# Sequence changes in a minibinder against a putative Ignavibacteria endonuclease

The target is a putative endonuclease from Ignavibacteria, possibly a single domain of it.

Target sequence: MKEYYVYILQSMNNDKTYVGQTENLERRLKEHNSGKTSYTAKYVPWKIVYFEKYSTREESLKREKYLKSSAGRRFIKVLLNTNCPGSSVDRAAVS

Starting binder sequence: GPPKEAYFEFKGVRVFIKRDPKRPNRVLNFGFRERPDPDVDMDEVNRVLIEAARMVLRGASAEKIAERLSKTLGRPVEELVEIFKKLQ

A model of the two together, with the target as the first chain:
């Protein structure tokens, strides 16, 4: 069964984010981190912070378009805010 | 209900998998913004994250995920089962 992914990356060196679509998440992320794409090469290394799986390419492309819109930017801000711990307790436990 | 969360450390990087039970096709995955040790291979960290999250999205049991990742993470299966059960 073919799997299609919509993903969000965040730069480890700054707060830049990138939205993309791919059929091969591992290969695409490796491409971004290898510096082969001009925009994302500026902000390597990237970490994956979110992805969604879809059964059809059409669905994944529609979702990618949404996430690149102004409404999508607001969704991403909310997503990253709620997933960025506001408390230091959990982070202290990680180290 | 609220999103389900699991986390573990791999090569000095705190990894989260967060899943919304209302949207089973979605997986949330975070690292912290802190810089890991410069020697850490982030391609390897990302690969492990993607593998774990993809198994979650495909409906793999916590036991199956733990068995698959035990050697890679260098942790006992039973410890990992408790971690990945949090996503069920």
């Amino acid at each position: 069964m073919k799997e299609y992914y919509v993903y969000i990356l965040q730069s480890m060196n700054n707060d830049k984010t990138y939205v993309g679509q791919t059929e091969n998440l591992e290969r695409r992320l490796k491409e971004h981190n290898s510096g082969k794409t001009s925009y994302t090469a500026k902000y390597v290394p990237w970490k994956i912070v979110y992805f969604e799986k879809y059964s059809t390419r059409e669905e994944s492309l529609k979702r990618e378009k949404y996430l690149k819109s102004s409404a999508g930017r607001r969704f991403i801000k909310v997503l990253l805010n709620t997933n960025c711990p506001g408390s230091s307790v959990d982070r202290a436990a990680v180290s | 209900g609220p999103p389900k969360e699991a986390y573990f450390e791999f090569k000095g990087v705190r990894v989260f998998i967060k899943r919304d039970p209302k949207r089973p096709n979605r997986v949330l995955n975070f690292g912290f913004r802190e810089r890991p040790d410069p020697d850490v291979d982030m391609d390897e960290v990302n690969r492990v994250l993607i593998e774990a999250a993809r198994m979650v999205l495909r409906g793999a049991s916590a036991e199956k995920i733990a068995e698959r990742l035990s050697k890679t993470l260098g942790r006992p299966v039973e410890e990992l089962v408790e971690i990945f059960k949090k996503l069920q």

All structures and binding changes reported here come from computational prediction, and none is measured.

## Round 1

The starting design, the first template, receives p.Arg35Leu + p.Ile50Leu. Loop residue Arg35 hydrogen-bonds to target Met12 and Asn13, and helical Ile50 rests against target Leu25, Glu26 and Ile48. The pair is predicted to impair binding. No reliable complex is obtained. Leucine cannot form arginine's side-chain hydrogen bonds and branches differently from isoleucine, so either change could contribute.

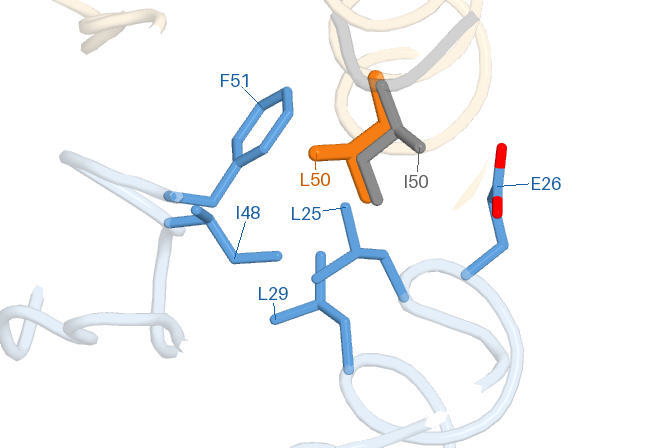
The p.Ile50Leu change near target Leu25, Glu26 and Ile48, with the old side chain gray, the new one orange and target residues blue. Dashes in these pictures mark polar contacts in a single prediction; the text counts only contacts that most of the models share.

## Round 2

In p.Arg26Leu + p.Phe30His + p.Ile50Met, strand residue Arg26 forms a salt bridge with target Glu52, Phe30 contacts target Val49, and Ile50 is again replaced. When introduced, these changes are predicted to impair binding. The binder's placement becomes uncertain. The lost charge pair and altered hydrophobic packing are both plausible causes.

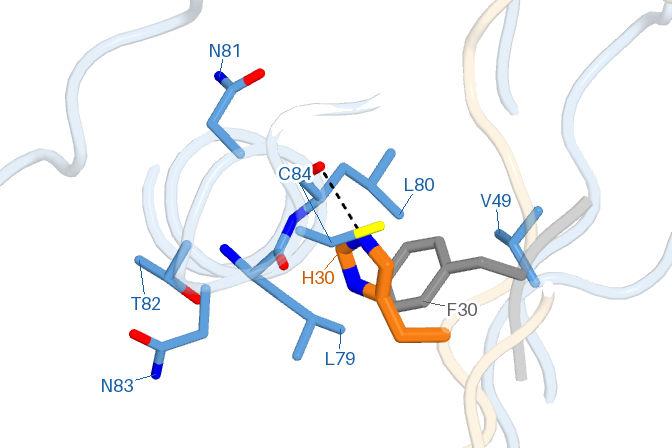
The p.Phe30His change near target Val49, Leu79 and Asn83.

## Round 3

The p.Arg33Gln + p.Leu57Arg changes replace a loop residue touching target Cys84 and a helix residue lying against target Phe51 and Lys53. The variant is expected to lose much affinity. No dependable pose emerges, perhaps because Arg57 brings positive charge beside the target's lysine and aromatic ring.

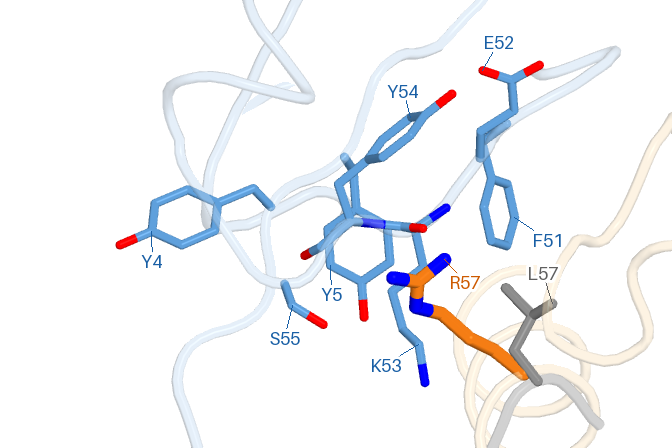
The p.Leu57Arg change, overlaid on the template's pose, near target Phe51 and Lys53.

## Round 4

Next is p.Phe32Pro + p.Asp43Asn. The Phe32 backbone hydrogen-bonds to target Lys47, while helical Asp43 grazes target Lys30 and Asn33. After these changes, predicted affinity is lower. The complex is not confidently modelled. Proline may distort the loop, and asparagine removes a negative charge near a target lysine.

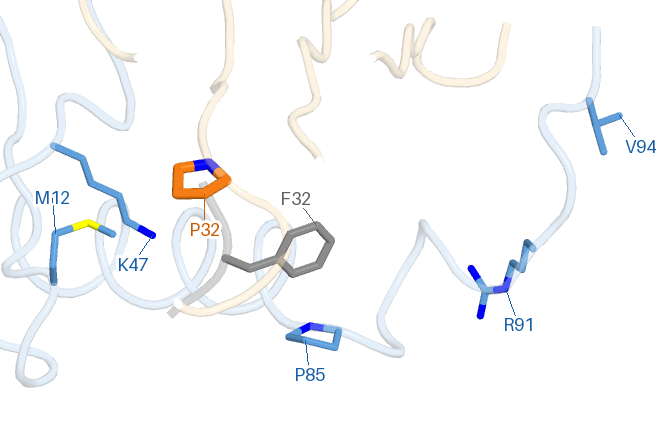
The p.Phe32Pro change near target Met12, Lys47 and Pro85.

## Round 5

In p.Asn29Ile + p.Leu57Val, strand residue Asn29 only brushes target Val49 and Tyr50, whereas Leu57 contacts target Phe51 and Lys53. The pair is predicted to improve binding greatly, and the variant becomes the template.

Ile29 forms a backbone hydrogen bond with target Val49 and packs against Val49 and Phe51. Val57 keeps both of leucine's partners. Binder Arg26 gains target Tyr50, while Phe30 loses target Val49 and Arg35 loses its hydrogen bonds. Isoleucine favors strands and suits this hydrophobic surface, so it plausibly extends the pairing between the chains, although its effect is not isolated.

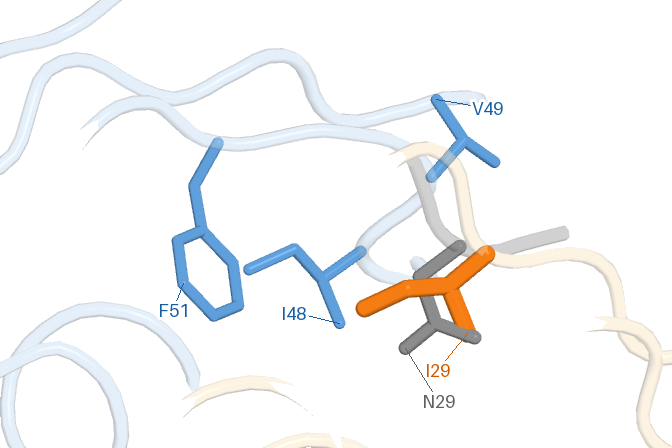
The p.Asn29Ile change near target Ile48, Val49 and Phe51.

## Round 6

The changes are p.Leu28Met + p.Glu34Asp + p.Arg54Phe. Strand residue Leu28 contacts target Tyr50 and Leu79, and loop residue Glu34 has no stable partner. Helical Arg54 touches target Tyr5 and pairs with target Glu26. Introduced together, the changes are predicted to impair binding severely.

Met28 additionally reaches target Asn83, and Phe54 contacts target Tyr5, Leu25 and Phe51. However, the salt bridge disappears, binder Ile29 loses its packing against target Val49, and Ile50 loses target Leu25. The new ring may displace better-fitting neighbors.

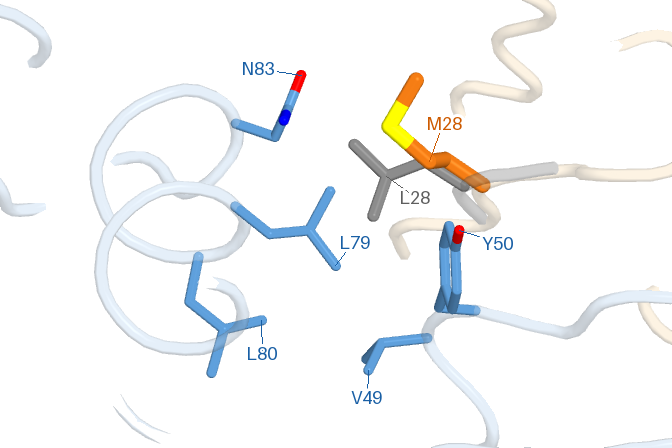
The p.Leu28Met change near target Tyr50, Leu79 and Asn83.

## Round 7

In p.Lys18Leu + p.Phe32Ile + p.Ala53Phe, Lys18 has no stable partner, Phe32 grazes target Asp90, and helical Ala53 sits against target Phe51. The variant is expected to lose much affinity.

Leu18 reaches target Arg91 and Val94, Ile32 meets target Met12, and Phe53 contacts target Tyr5, Leu25, Phe51 and Glu52. The binder shifts, and its Arg26, Val27 and Arg54 each lose a packing contact. Phenylalanine may be too large for the space alanine fills.

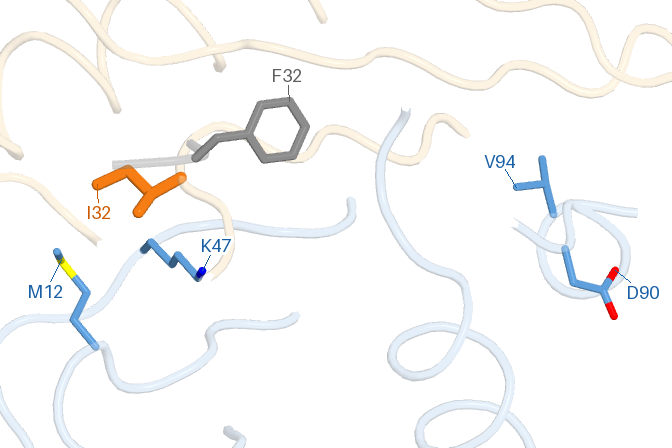
The p.Phe32Ile change near target Met12, Lys47 and Asp90.

## Round 8

Both changes in p.Asn46Ala + p.Ile50Met lie in the binder's first helix. Asn46 touches target Leu29 and hydrogen-bonds to the target Trp46 backbone, and Ile50 contacts target Leu25, Glu26 and Ile48. After these changes, predicted affinity is much lower. No reliable pose remains. Alanine removes a polar anchor, and flexible methionine may fit less snugly than isoleucine.

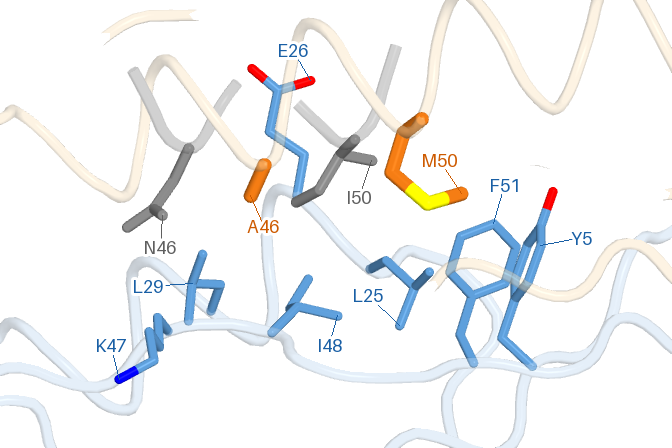
The p.Asn46Ala + p.Ile50Met changes near target Leu25, Glu26, Leu29 and Ile48.

## Round 9

In p.Glu34Arg + p.Arg58Asn, Glu34 has no stable partner, while helical Arg58 pairs with target Glu3 and touches target Lys53. The pair makes little difference to predicted binding, and the template is retained.

Asn58 hydrogen-bonds to the same target residues, and Arg34 stays free. Binder Arg54 switches its salt bridge from target Glu26 to Glu3, while binder Arg47 contacts Glu26. These polar contacts appear able to compensate for one another.

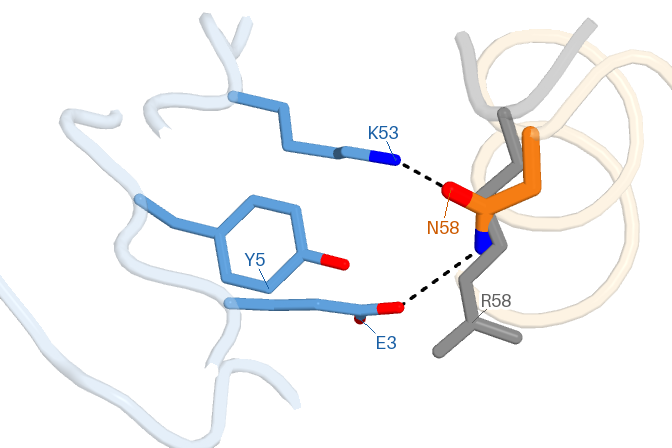
The p.Arg58Asn change near target Glu3, Tyr5 and Lys53.

## Round 10

The changes are p.Val27Phe + p.Phe32Thr + p.Glu34Gln. Strand residue Val27 meets target Phe51 through both backbone and side chain, Phe32 grazes target Asp90, and Glu34 is free. When introduced, the changes are predicted to weaken binding sharply.

Phe27 keeps valine's contacts, while Thr32 and Gln34 touch the target only lightly. The binder helix gains contacts with target Pro45 and Ile48, but Arg26 loses target Tyr50 and Arg54 loses target Tyr5. Bulk at position 27 may disturb the fit around target Phe51.

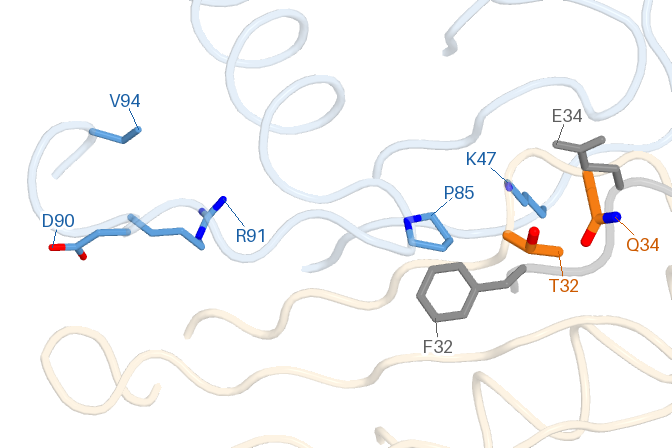
The p.Phe32Thr + p.Glu34Gln changes near target Lys47, Pro85 and Asp90.

## Round 11

In p.Arg23Phe + p.Leu28Arg, loop residue Arg23 has no stable partner, and Leu28 contacts target Tyr50 and Leu79. The variant is expected to gain affinity and becomes the template.

Phe23 stays free, and Arg28 keeps leucine's partners, presumably through its aliphatic stem. Binder Ile29, Phe30 and Arg33 gain contacts with target Ile48, Asn83 and Gln10, respectively. The strand may seat better, but the contacts do not reveal which change is responsible.

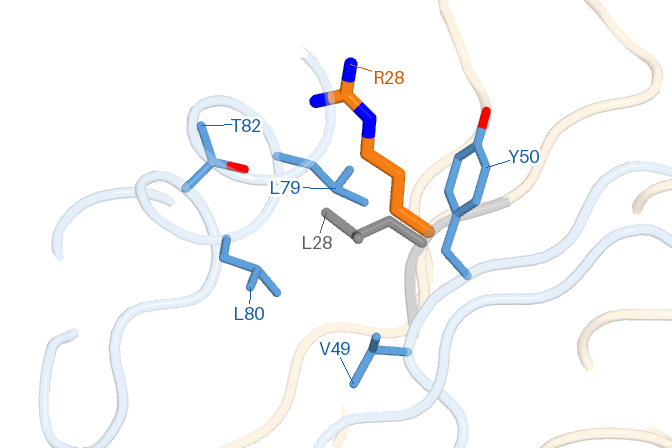
The p.Leu28Arg change near target Tyr50, Leu79 and Thr82.

## Round 12

Both changes in p.Val15Ile + p.Phe30Ile lie in binder strands. Val15 has no stable partner, and Phe30 contacts target Asn83. After these changes, predicted affinity is lower.

Ile15 stays free and Ile30 still meets target Asn83, while binder Arg33 loses target Gln10, Asn14 and Asp15. Since both altered positions keep their contact pattern, the cause is unclear.

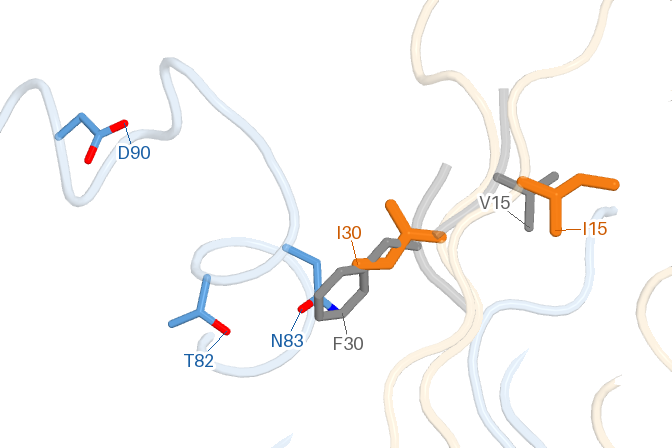
The p.Val15Ile + p.Phe30Ile changes, with target Thr82, Asn83 and Asp90.

## Round 13

In p.Arg26Asn + p.Arg54Asn, Arg26 contacts target Tyr50 and pairs with target Glu52, despite nearby target Arg63. Arg54 touches target Tyr5 and pairs with target Glu26. The changes are predicted to impair binding greatly.

Asn26 only packs against target Glu52, and Asn54 hydrogen-bonds to target Tyr5. Both salt bridges vanish, as does a hydrogen bond from binder Asn25 to the target Lys53 backbone. Asparagine likely lacks the reach and charge these acidic sites favor.

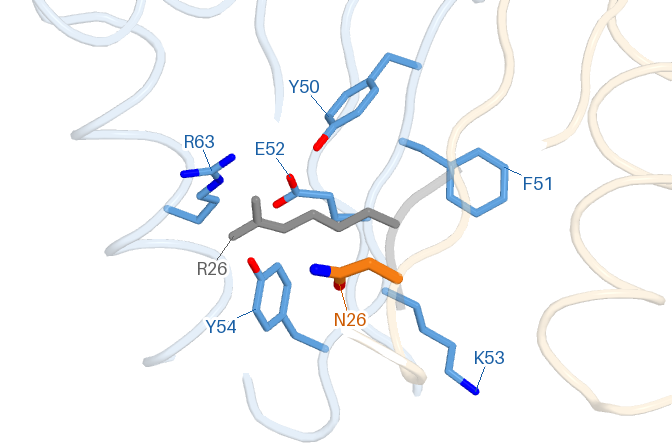
The p.Arg26Asn change near target Tyr50, Glu52 and Arg63.

## Round 14

The p.Gly1Gln + p.Arg26Val changes replace the free N-terminal residue and the arginine contacting target Tyr50 and Glu52. In this binder, they are predicted to impair binding severely.

Gln1 stays free. Val26 touches both of arginine's partners but cannot form the salt bridge, and binder Val27 loses its packing against target Phe51. With position 1 making no contact, the missing charge at 26 is the likelier cause.

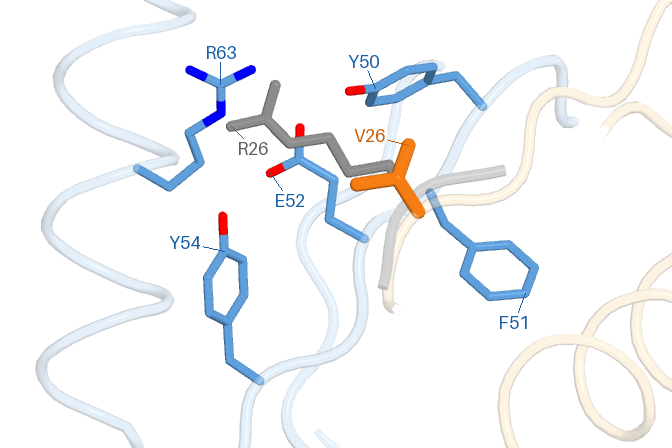
The p.Arg26Val change near target Tyr50, Glu52 and Arg63.

## Round 15

In p.Arg28Glu + p.Ala53Lys, Arg28 lies against target Tyr50 and Leu79, and Ala53 against target Phe51. The variant is expected to lose much affinity. Its pose cannot be assigned with confidence. Lysine may force bulk and charge into a tight hydrophobic site, while glutamate offers less nonpolar surface than leucine or arginine.

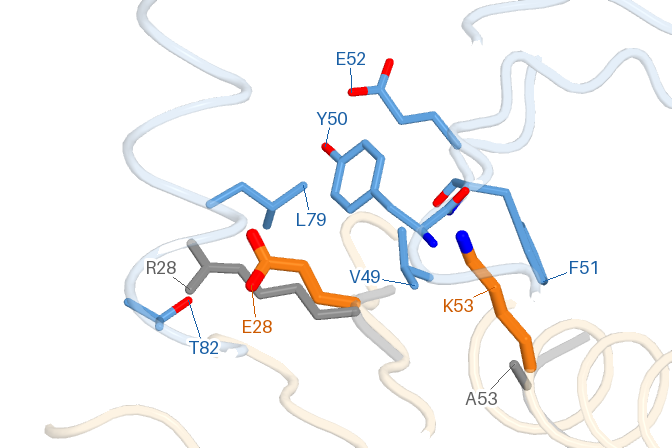
The p.Arg28Glu + p.Ala53Lys changes, overlaid on the template's pose, near target Tyr50, Phe51 and Leu79.

## Round 16

In p.Phe30Ser + p.Val57Leu, Phe30 contacts target Asn83, and Val57 contacts target Phe51 and Lys53. After these changes, predicted affinity is about the same, and the template is retained.

Leu57 keeps valine's partners. Ser30 only brushes the target, but binder Gly31 gains a backbone hydrogen bond with target Asn83, possibly offsetting lost packing. The apparent tolerance of leucine at 57 hints that Ile29 drives the predicted gain in round 5.

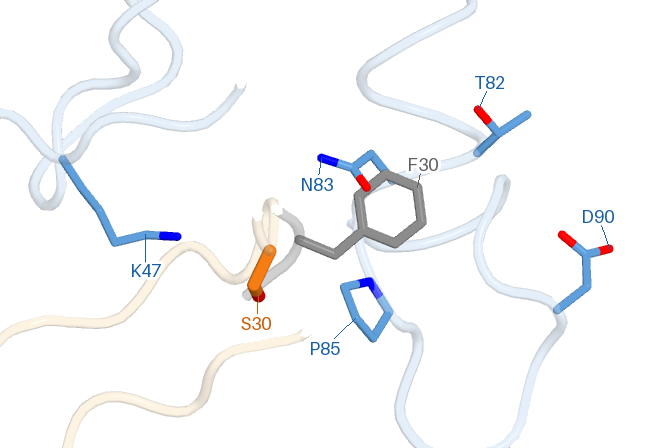
The p.Phe30Ser change near target Lys47, Asn83 and Pro85.

## Round 17

The changes are p.Lys18Arg + p.Phe30Ile + p.Gly31Tyr. Lys18 has no stable partner, Phe30 contacts target Asn83, and strand residue Gly31 grazes target Lys47 and Asn83. Together the changes are predicted to improve binding, and the variant becomes the template.

Tyr31 packs against target Lys47, Ile48 and Val49 and hydrogen-bonds to the Ile48 backbone. Ile30 contacts target Asn83 and Pro85, and Arg18 brushes target Thr82. Binder Arg33 loses the same contacts as in round 12, suggesting that they are dispensable. Tyrosine plausibly covers surface that glycine leaves bare, although it is not tested alone.

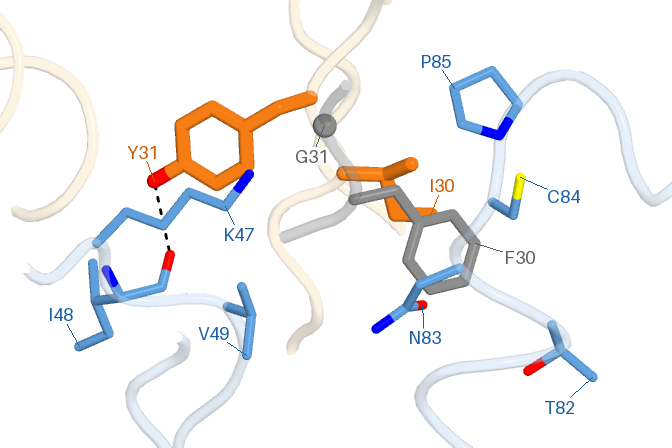
The p.Phe30Ile + p.Gly31Tyr changes near target Lys47, Ile48, Val49, Asn83 and Pro85.

## The best design and the target's preferences

The best design carries the changes from rounds 5, 11 and 17. Its interface is confidently modelled, and it is predicted to bind far better than the starting design.

Final binder sequence: GPPKEAYFEFKGVRVFIRRDPKFPNRVRIIYFRERPDPDVDMDEVNRVLIEAARMVVRGASAEKIAERLSKTLGRPVEELVEIFKKLQ

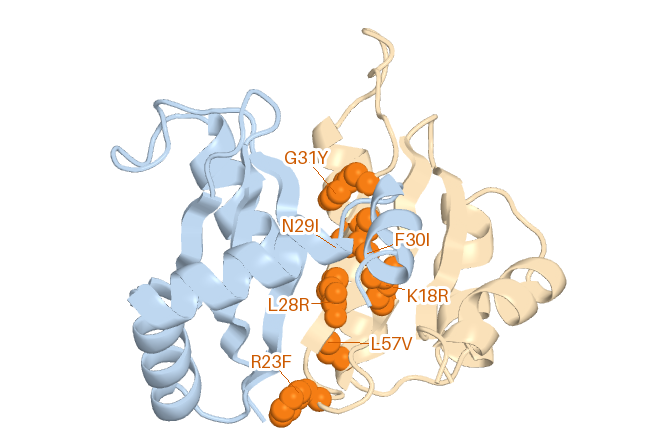
The final complex, with the target pale blue, the binder pale orange and side chains that differ from the start as orange spheres.

The predictions favor a binder strand paired with target residues Lys47 to Lys53, held by backbone hydrogen bonds from binder positions 25, 27 and 29. They favor β-branched hydrophobic residues at 27 and 29, arginine at 26 for target Glu52, and arginine at 28 across target Tyr50 and Leu79. Tyrosine at 31 appears to extend the packing, while position 30 seems more tolerant.

On the binder helix, the favored set is Asn46 against target Leu29, Ile50 against target Leu25 and Ile48, and Ala53 with valine or leucine at 57 against target Phe51. Arg54 serves the acidic target residues Glu26 or Glu3, and position 58 accepts arginine or asparagine.

The predictions disfavor variants that enlarge position 27 or 53, replace Ile50, remove the charge at 26 or 54, or introduce Glu28, Pro32 or Arg57. Every round combines changes, so these assignments remain inferences. Added contacts alone are a poor guide, since bulky replacements repeatedly come with lost packing elsewhere.